# Mutating an antibody Fv against a Rouxiella aceris monooxygenase

The surface this binder covers lies toward the C-terminal end of the antibiotic biosynthesis monooxygenase from Rouxiella aceris. It comprises a helical stretch, the following loop and a strand, with hydrophobic side chains set among charged ones.

Target sequence: MEVRIVAPLTVKPEFVEEVTQTLLTIVAASREELGCLQYDLHREIGSSNSFIFYERWRSEEAVAQHEDTEHFKHFVSQLEGKLEKIEIKKMKVLA

Starting Fv: VH: QVQLVESGGGVVQPGRSLRLSCAASGFDVNLYTMHWVRQAPGKGLEWVAIIIAFTDTTYYADSVKGRFTISRDNSKNTLHLQMNSLRAEDTAIYYCARMHTEGRKSGNDYALGVWGQGTTVTVSS VL: QSVLTQPPSVSEAPRQRVTISCSGSSSNFEKEAINWYQQFPGKAPKLLIYYNNNRPSGVSDRFSGSKSGTSASLAISGLQSEDEAYYYCAAWDSSIDEMVFGGGTKLTVL

Predicted starting complex, target first:
């Protein structure tokens, strides 16, 4: 039922400041979604350009609704070409 | 540098399936929105499918919905088009294409900046 | 059905200026960016203009784009024989989540 997401990303060094603002913006917008239980952005300790999202969503439907929002689509378009790596891992709790 | 190379085209009978591949080099296929665009002999360009960067979100032209599936394999850095229930009107050169990202404004324009040379699919009885 | 309409062909003498039009059938195209592609026979398309009026690196400033409402234009100045090609406009239609290409315009330099 609940879906958790861990999304590590590495930003190209020349875009770190710009992308950080974009990441903070999606955090604020996502936290306003009814299906969002938790939406946290972290910078990896010891890194200037590696970040990790940790998210909790009420359901798979809530995640699908999130990915269909204008703020999510805008977020994707703003990051294209500015990342070295991203993974989005959708998870269910086992223990 | 940045390059796309399509493969997997051929001659097939109506109702059969074919799987196209697009090998990407110089960038990771997961980091960019990718498309398939086709061109029937002597005709113009027709958009087929899109897969959104970072996600598994896809959209399709009405003419191929339910029959075609766009996907990517990040470990092999390839884009794919699975084409089922092929029809004569699917006969075309199929191009894979990557979104243009240099100088992008805050609005998304869906401009296709990198193209392969295409692979030919012929559906004929 | 969302449609971008282009003239099937245009022609003009060398060193002159030509304009290729692109008209959208839906009001949704008022807010959508128009892109232009050049395609030589037997070759893949090439991005010529993005987001209405921007040129990618390596595209001559003889090419320019404009948009007003649902209509767009590609202008080519100082026509050269190597400009003979097919030209396509395109836009994403966010109301239906599809990309639309115009029918293409064949440019002949006489």
């Amino acid at each position: 039922m609940e879906v958790r997401i861990v999304a590590p990303l590495t930003v190209k060094p020349e875009f770190v400041e710009e992308v950080t603002q974009t990441l903070l913006t999606i955090v604020a917008a996502s936290r306003e979604e009814l299906g969002c239980l938790q939406y946290d952005l972290h910078r990896e300790i010891g890194s200037s350009n590696s970040f990790i999202f940790y998210e909790r969503w009420r359901s798979e439907e809530a995640v699908a609704q999130h990915e269909d929002t204008e703020h999510f689509k805008h977020f994707v378009s703003q990051l294209e070409g500015k990342l070295e790596k991203i993974e989005i891992k959708k998870m269910k709790v086992l223990a | 540098q940045v390059q796309l190379v399509e493969s997997g085209g051929g001659v097939v009978q109506p109702g059969r399936s074919l799987r196209l591949s697009c090998a990407a080099s110089g960038f990771d296929v997961n980091l960019y929105t990718m498309h398939w665009v086709r061109q029937a002999p002597g005709k113009g360009l027709e958009w087929v499918a899109i897969i959104i960067a970072f996600t598994d979100t896809t959209y399709y032209a009405d003419s191929v919905k339910g029959r075609f599936t766009i996907s990517r394999d990040n470990s092999k850095n390839t884009l794919h088009l699975q084409m089922n229930s092929l029809r004569a009107e699917d006969t075309a050169i199929y191009y894979c294409a990557r979104m243009h990202t240099e100088g992008r404004k805050s609005g998304n324009d869906y401009a296709l900046g990198v193209w392969g040379q295409g692979t030919t699919v012929t559906v004929s009885s | 059905q969302s449609v971008l309409t282009q003239p099937p062909s245009v022609s003009e003498a060398p060193r002159q200026r030509v304009t290729i039009s692109c008209s959208g059938s839906s009001s949704n195209f008022e807010k959508e960016a128009i892109n232009w592609y050049q395609q030589f026979p037997g070759k893949a398309p090439k991005l010529l203009i993005y987001y209405n009026n921007n040129r990618p690196s390596g595209v001559s400033d003889r090419f320019s784009g404009s948009k007003s409402g649902t209509s767009a234009s590609l202008a080519i100045s100082g026509l050269q024989s190597e400009d003979e090609a097919y030209y396509y406009c395109a836009a994403w239609d966010s109301s239906i989540d599809e990309m639309v290409f115009g029918g293409g315009t064949k440019l002949t330099v006489l």

Binder residues carry H: for the heavy chain or L: for the light chain, and unprefixed residues belong to the target. Numbering is sequential along each chain, not an antibody scheme. Each variant is built on the template, meaning the best design so far. All structures and binding outcomes here are computed, and none comes from an experiment.

## H:p.Phe54Tyr

If I had to sum up the prediction for H:p.Phe54Tyr, it'd be "far worse". In the template, H:Phe54 of CDR-H2 nestles among target Val76, Leu79, Glu80, Leu83 and Ile86. The variant cannot be placed reliably, so its contacts are unknown. My inference is that this mostly hydrophobic patch has no good place for the added hydroxyl. The template stays.

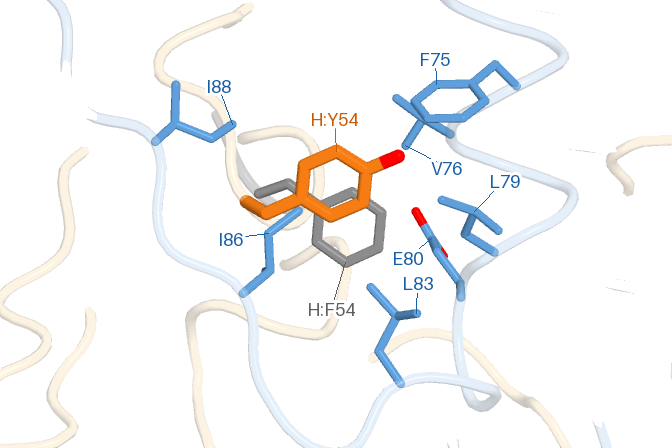
H:p.Phe54Tyr, with the old side chain gray, the new one orange, and target residues including Val76, Leu79, Leu83 and Ile86 blue. Dashes in these pictures mark polar contacts in a single prediction; a bond that most other predictions lack is treated as absent in the text.

## H:p.Thr33Ile + H:p.Thr57Pro

The predicted grip of the H:p.Thr33Ile + H:p.Thr57Pro variant loosens sharply. H:Thr33 in CDR-H1 hydrogen-bonds to target Glu80 through both backbone and side chain, while H:Thr57 in CDR-H2 only grazes Glu67. No trustworthy complex emerges for the variant. Isoleucine removes a hydroxyl and proline constrains the backbone, so either could be responsible. Both are dropped.

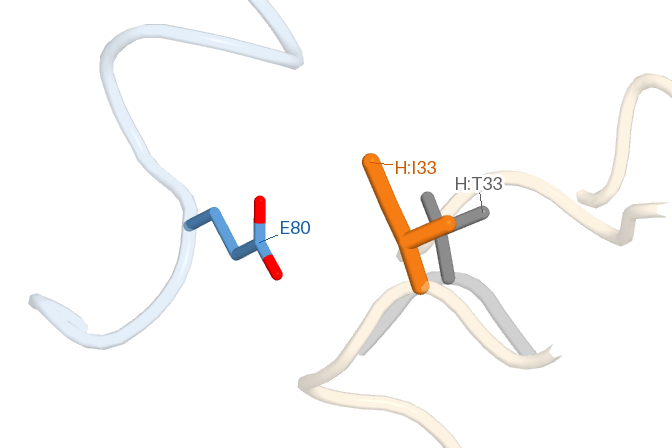
H:p.Thr33Ile with target Glu80.

## H:p.Arg104Gln

The model suggests that H:p.Arg104Gln leaves affinity lower than before. H:Arg104 in CDR-H3 forms a salt bridge with target Glu80 and a hydrogen bond to the Ser77 backbone. Neutral glutamine keeps neither and merely brushes Glu18. H:Tyr59 gains contact with Lys73, but H:Phe54 loses Glu80 and H:Asn108 loses Ser77. The losses apparently outweigh the gain, and the template is unchanged.

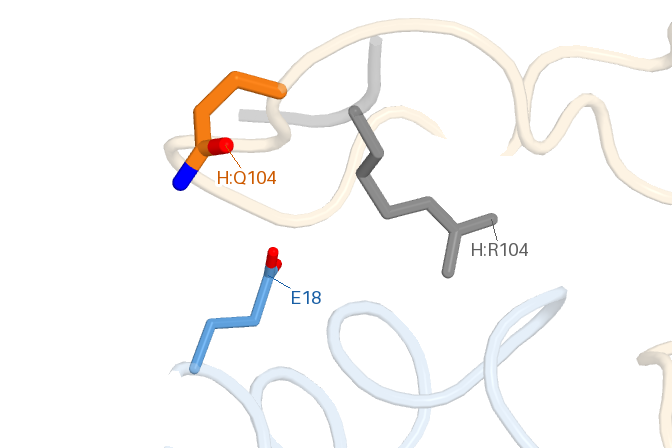
H:p.Arg104Gln with target Glu18, the old binder superposed on the new pose.

## H:p.Leu31Ala + H:p.Tyr59Arg

H:p.Leu31Ala + H:p.Tyr59Arg leaves the binder's modelled hold about as it was. H:Leu31 in CDR-H1 lies against target Leu83, Lys85 and Ile86, a region alanine hardly reaches. In CDR-H2, H:Tyr59 skims Asp68 and Lys73, and arginine finds no lasting partner.

H:Asn108 loses Ser77, while H:Asp28 picks up Lys85 and the Ile86 backbone and H:Thr55 meets Glu67. These gains may offset the missing leucine. Neither mutation is kept.

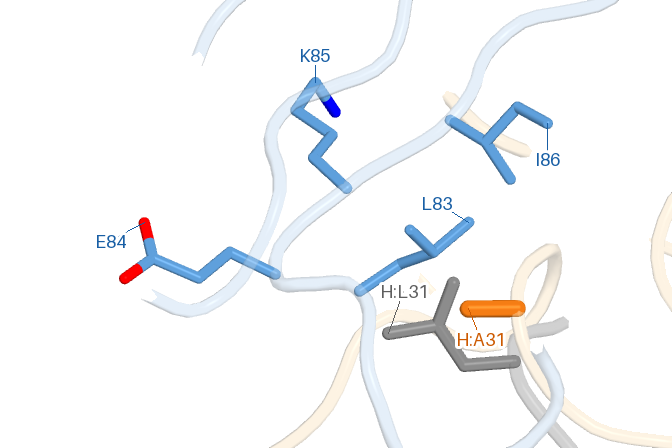
H:p.Leu31Ala with target Leu83, Glu84, Lys85 and Ile86.

## H:p.Arg104His

According to the prediction, the H:p.Arg104His variant binds worse than the template. Histidine, shorter and mostly uncharged, gives up arginine's bonds to target Glu80 and Ser77 without a stable replacement. H:Tyr59 and H:Asn108 engage Lys73, but H:Phe54 again loses Glu80 and H:Asn108 loses Ser77. The resemblance to glutamine suggests that length or positive charge helps here. The template stands.

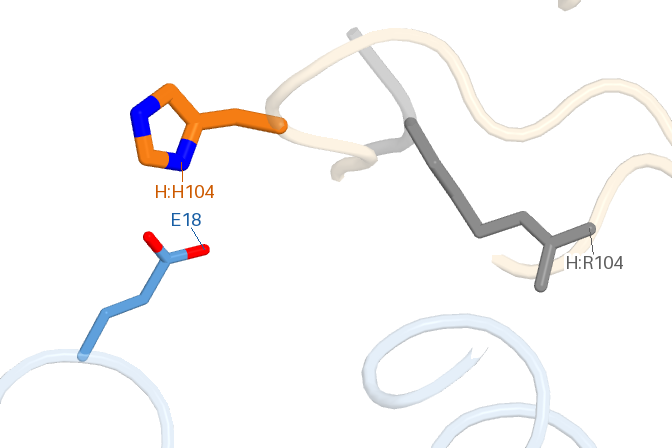
H:p.Arg104His with target Glu18, the old binder superposed on the new pose.

## H:p.Arg104Lys + H:p.Asn108Asp

In a word, the prediction for H:p.Arg104Lys + H:p.Asn108Asp is "better". Lysine preserves the positive charge, though it loses arginine's bonds and has no consistent partner in this structure. Further along CDR-H3, H:Asn108 simply rests on target Ser77, whereas aspartate hydrogen-bonds to Ser77 and His74 and sits against the histidine.

H:Tyr59 also bonds to Lys73, while H:Phe54 loses Glu80 and L:Asp97 approaches the similarly charged Glu70. The carboxylate, a good hydrogen-bond acceptor, plausibly helps, but neither mutation is tested alone. Both enter the template.

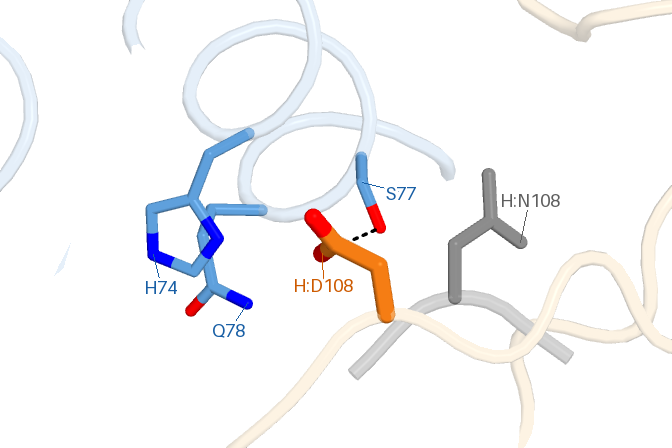
H:p.Asn108Asp with target His74, Ser77 and Gln78.

## H:p.Met99Asn

The computed grip of the H:p.Met99Asn variant tightens. Methionine at this CDR-H3 position makes only glancing contact with target Glu80, while asparagine hydrogen-bonds to it. An amide donor probably suits that carboxylate better than a nonpolar chain does. The close approach of L:Asp97 to Glu70 also disappears. This variant becomes the template.

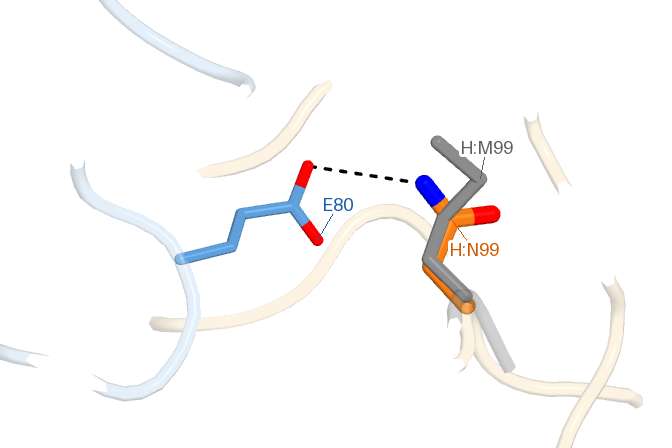
H:p.Met99Asn with target Glu80.

## H:p.Thr33Ser + H:p.Thr55Val

The model suggests that H:p.Thr33Ser + H:p.Thr55Val leaves affinity higher than before. Serine retains a hydroxyl and threonine's hydrogen bonding to target Glu80. In CDR-H2, H:Thr55 touches Phe72, and valine leans on both Phe72 and Glu67. Trading a hydroxyl for a methyl may suit the aromatic neighbor.

H:Asn99 also settles against Glu80 and H:Asp108 bonds to Gln78, although L:Asp97 is back near Glu70. The credit belongs to the pair, and both are carried forward.

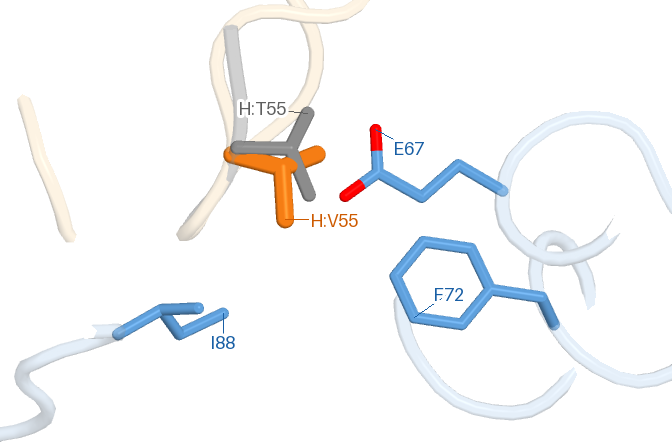
H:p.Thr55Val with target Glu67, Phe72 and Ile88.

## H:p.Leu31Arg

H:p.Leu31Arg leaves the predicted hold much looser than the template's. Leucine here rests on target Lys85, whereas arginine lies along Glu84 and bonds to its backbone. Meanwhile, H:Asn30 loses its hydrogen bond to the Ile86 backbone, H:Asn99 its packing against Glu80, and H:Asp108 its bond to Gln78. The longer side chain seems to gain a local contact at the expense of the wider fit. Leucine stays.

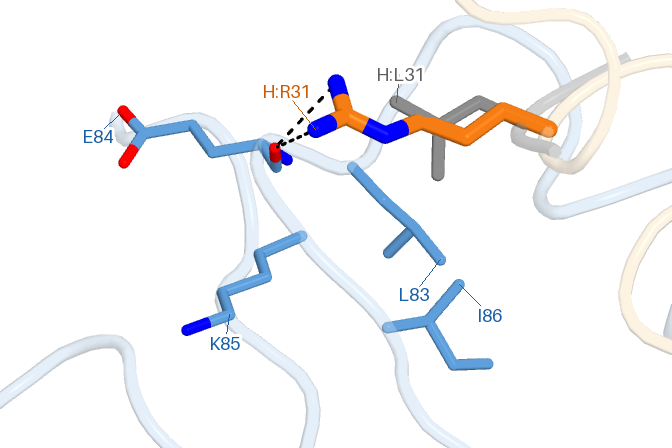
H:p.Leu31Arg with target Leu83, Glu84, Lys85 and Ile86.

## H:p.Asn99Ser + H:p.Gly107Leu

According to the prediction, the H:p.Asn99Ser + H:p.Gly107Leu variant binds far worse than the template. Serine loses asparagine's hydrogen bond and packing with target Glu80, perhaps because it is too short. Leucine exchanges glycine's faint touch on Gln78 for one on Ser77, and may restrict the shape of CDR-H3. H:Thr101 also loses Gly81, and H:Asp108 loses its Ser77 packing and Gln78 bond. Either mutation could be at fault, and neither is kept.

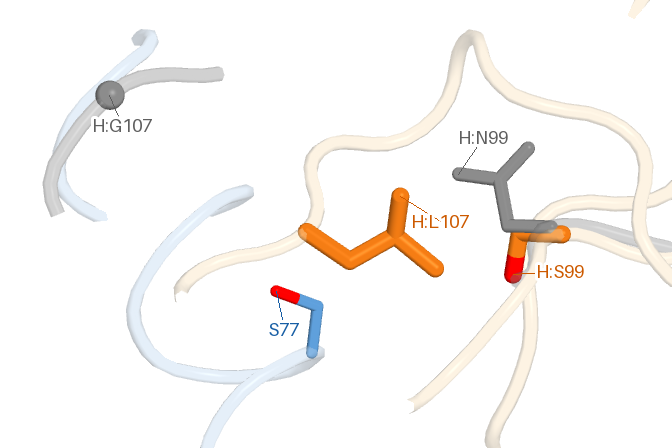
H:p.Asn99Ser + H:p.Gly107Leu with target Ser77, the old binder superposed on the new pose.

## H:p.Phe54Leu

My short summary of the prediction for H:p.Phe54Leu is "much worse". Leucine still reaches target Leu79, Leu83 and Ile86 but gives up phenylalanine's contacts with Val76 and Glu80. H:Asp108 also loses its bond to Gln78. Taken with the tyrosine result, this suggests that the patch needs both the breadth of a ring and a nonpolar tip. Phenylalanine stays.

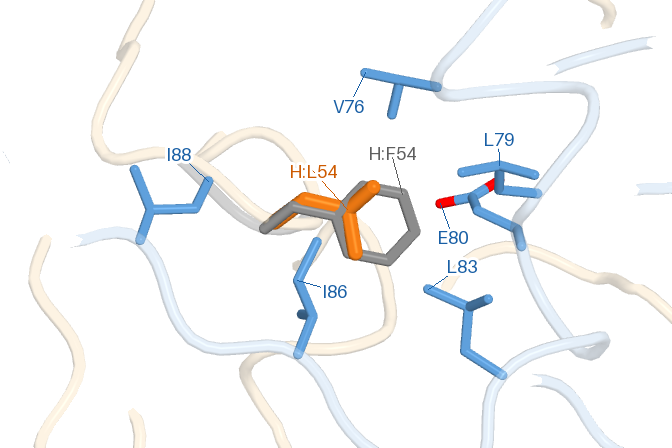
H:p.Phe54Leu with target Val76, Leu79, Glu80, Leu83, Ile86 and Ile88.

## H:p.Tyr59Arg + H:p.Asp108Ser

The modelled grip of the H:p.Tyr59Arg + H:p.Asp108Ser variant neither tightens nor loosens appreciably. H:Tyr59 hydrogen-bonds to target Asp68 in this template, and arginine makes a salt bridge there instead. Serine keeps aspartate's bond to Ser77 but lets go of His74 and Gln78, while L:Asp97 no longer crowds Glu70. Gains and losses may simply cancel. The template is retained.

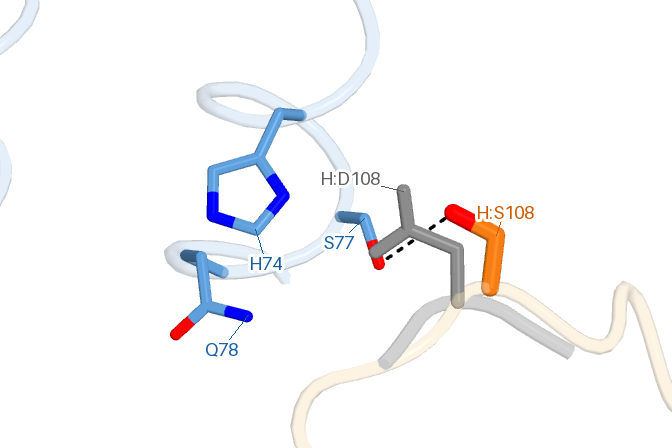
H:p.Asp108Ser with target His74, Ser77 and Gln78.

## H:p.Val55Glu + H:p.Asn99Asp

The model suggests that H:p.Val55Glu + H:p.Asn99Asp leaves affinity far lower than before. In the template, H:Val55 contacts target Glu67 and Phe72, and H:Asn99 bonds to Glu80. The variant's placement is too uncertain to read contacts from. Each mutation would put a carboxylate beside a target glutamate, so repulsion is a reasonable guess. Both are discarded.

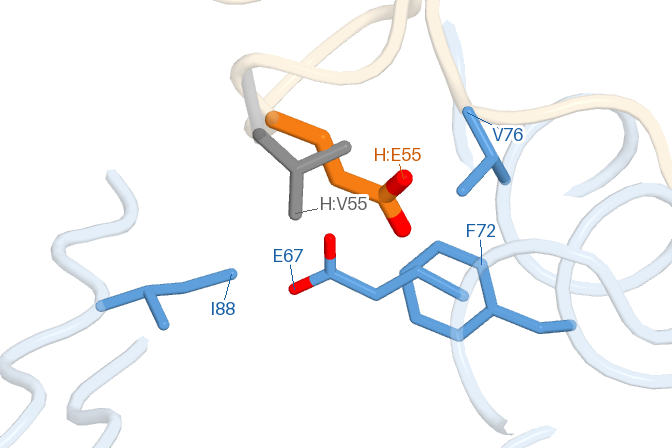
H:p.Val55Glu with target Glu67, Phe72, Val76 and Ile88, the variant superposed on the earlier design's pose.

## L:p.Ser94His

L:p.Ser94His leaves the expected hold essentially as it was. Serine and histidine at this CDR-L3 position both just skim target Glu70. The site is probably too peripheral for this swap to matter, and the mutation is not adopted.

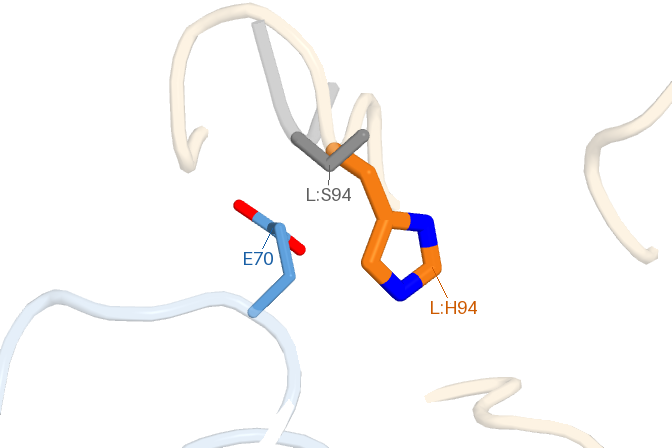
L:p.Ser94His with target Glu70.

## H:p.Phe54Leu + H:p.Gly107Tyr

The H:p.Phe54Leu + H:p.Gly107Tyr variant is predicted to bind far worse than the template. Leucine again misses target Val76 and Glu80, and tyrosine only brushes Ser77 where glycine brushed Gln78. H:Ser33 loses its side-chain bond to Glu80, H:Val55 its contact with Glu67, and H:Asp108 its packing against His74. The leucine is already very costly alone, so I can only say that tyrosine doesn't rescue it. The template stays.

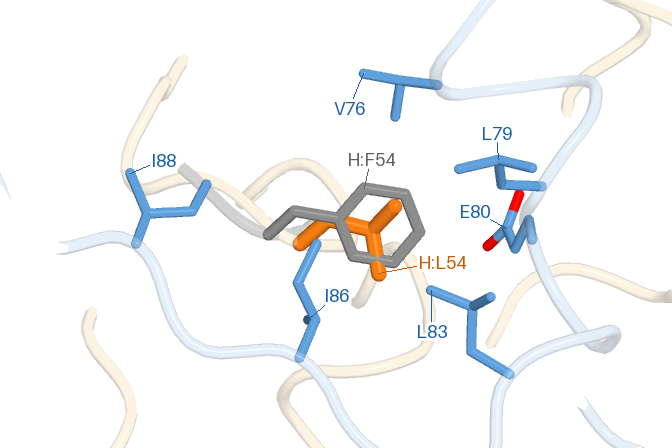
H:p.Phe54Leu with target residues including Val76, Leu79, Glu80, Leu83 and Ile86.

## H:p.Leu31Phe + H:p.Asp108Glu

If I had to sum up the computed result for H:p.Leu31Phe + H:p.Asp108Glu, it'd be "far worse". Phenylalanine spreads beyond leucine's contact with target Lys85 to Leu83, Glu84 and Ile86. However, H:Asn30 loses its bond to the Ile86 backbone, as it does with H:Arg31.

Glutamate abandons aspartate's network with His74, Ser77 and Gln78 and lands near the negatively charged Glu70. H:Thr101 also leaves Gly81, and L:Asp97 moves off Glu70. Extra size at either position could disturb the fit, and neither mutation is kept.

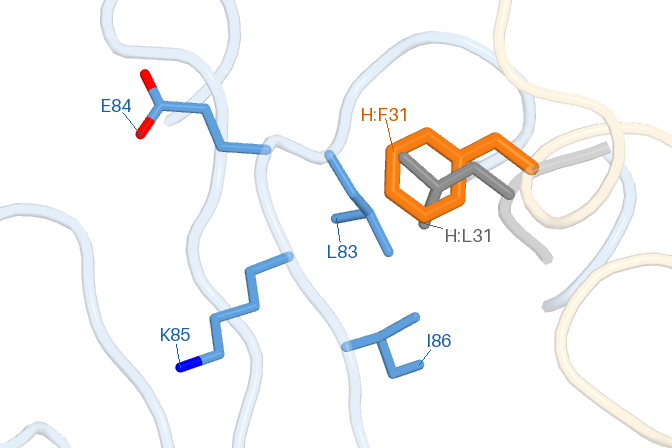
H:p.Leu31Phe with target Leu83, Glu84, Lys85 and Ile86.

## H:p.Thr57Asp + H:p.Tyr59Glu

The predicted grip of the H:p.Thr57Asp + H:p.Tyr59Glu variant loosens greatly. H:Thr57 and H:Tyr59 hydrogen-bond to target Glu67 and Asp68, respectively. Their replacements lose those bonds, and both bring negative charge close to Asp68. H:Asp108 also loses His74 and its packing against Ser77. Repulsion from this acidic part of the helix is the likely explanation, and the template is unchanged.

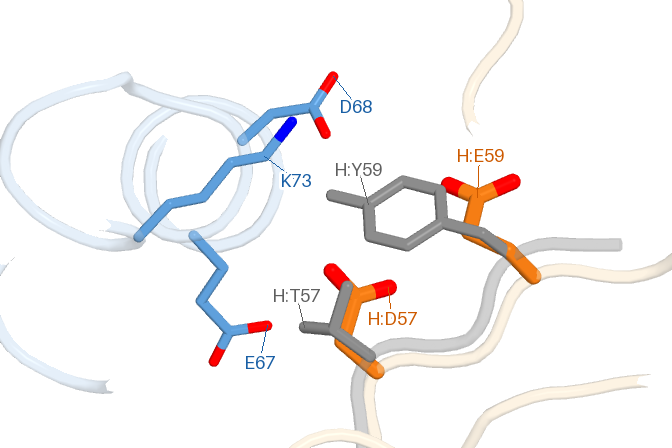
H:p.Thr57Asp + H:p.Tyr59Glu with target Glu67, Asp68 and Lys73.

## H:p.Thr33Ser + H:p.Thr55Val + H:p.Met99Asn + H:p.Arg104Lys + H:p.Asn108Asp

The best design overall combines these mutations. It is predicted to bind far better than the starting Fv, and its interface is modelled with confidence.

Final Fv: VH: QVQLVESGGGVVQPGRSLRLSCAASGFDVNLYSMHWVRQAPGKGLEWVAIIIAFVDTTYYADSVKGRFTISRDNSKNTLHLQMNSLRAEDTAIYYCARNHTEGKKSGDDYALGVWGQGTTVTVSS VL: QSVLTQPPSVSEAPRQRVTISCSGSSSNFEKEAINWYQQFPGKAPKLLIYYNNNRPSGVSDRFSGSKSGTSASLAISGLQSEDEAYYYCAAWDSSIDEMVFGGGTKLTVL

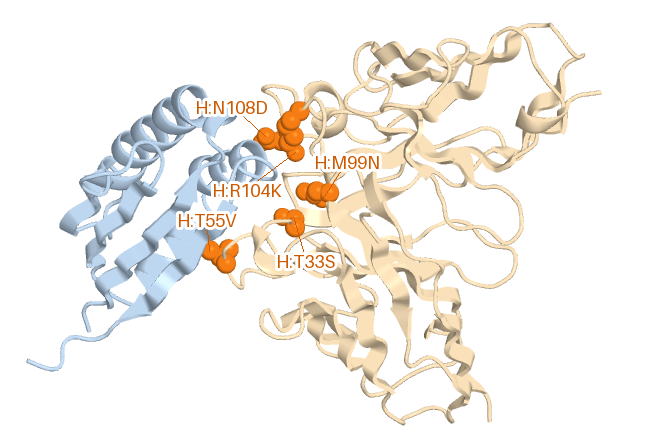
The whole final complex, with the target pale blue, the binder pale orange, and side chains that differ from the start as orange spheres.

## What this target wants from a binder

The predictions favor a hydrophobic anchor in CDR-H2. H:Phe54 fits against target Val76, Leu79, Leu83 and Ile86, and neither leucine nor tyrosine substitutes for it. H:Ile52 and H:Val55 extend the nonpolar contact over Val76 and Phe72.

They also favor neutral hydrogen-bond donors around target Glu80, supplied by the hydroxyl of H:Ser33 and the amide of H:Asn99. Along the helix, the short, polar H:Asp108 engages His74, Ser77 and Gln78, although serine is tolerated there alongside H:Arg59. A long, positive side chain seems preferable at H:104, where lysine bonds to Ser77 in the final model.

On the target strand, the favored arrangement keeps H:Asn30 bonded to the Ile86 backbone, with nothing larger than leucine at H:31. Opposite Glu67 and Asp68, it uses donors such as H:Thr57 and H:Tyr59.

The predictions argue against bulk at H:31 and against acidic side chains at H:55, H:57, H:59 and H:99, though those acids are only tested in pairs. Keeping H:Gly107 is the cautious choice, since its replacements appear only alongside other suspect mutations.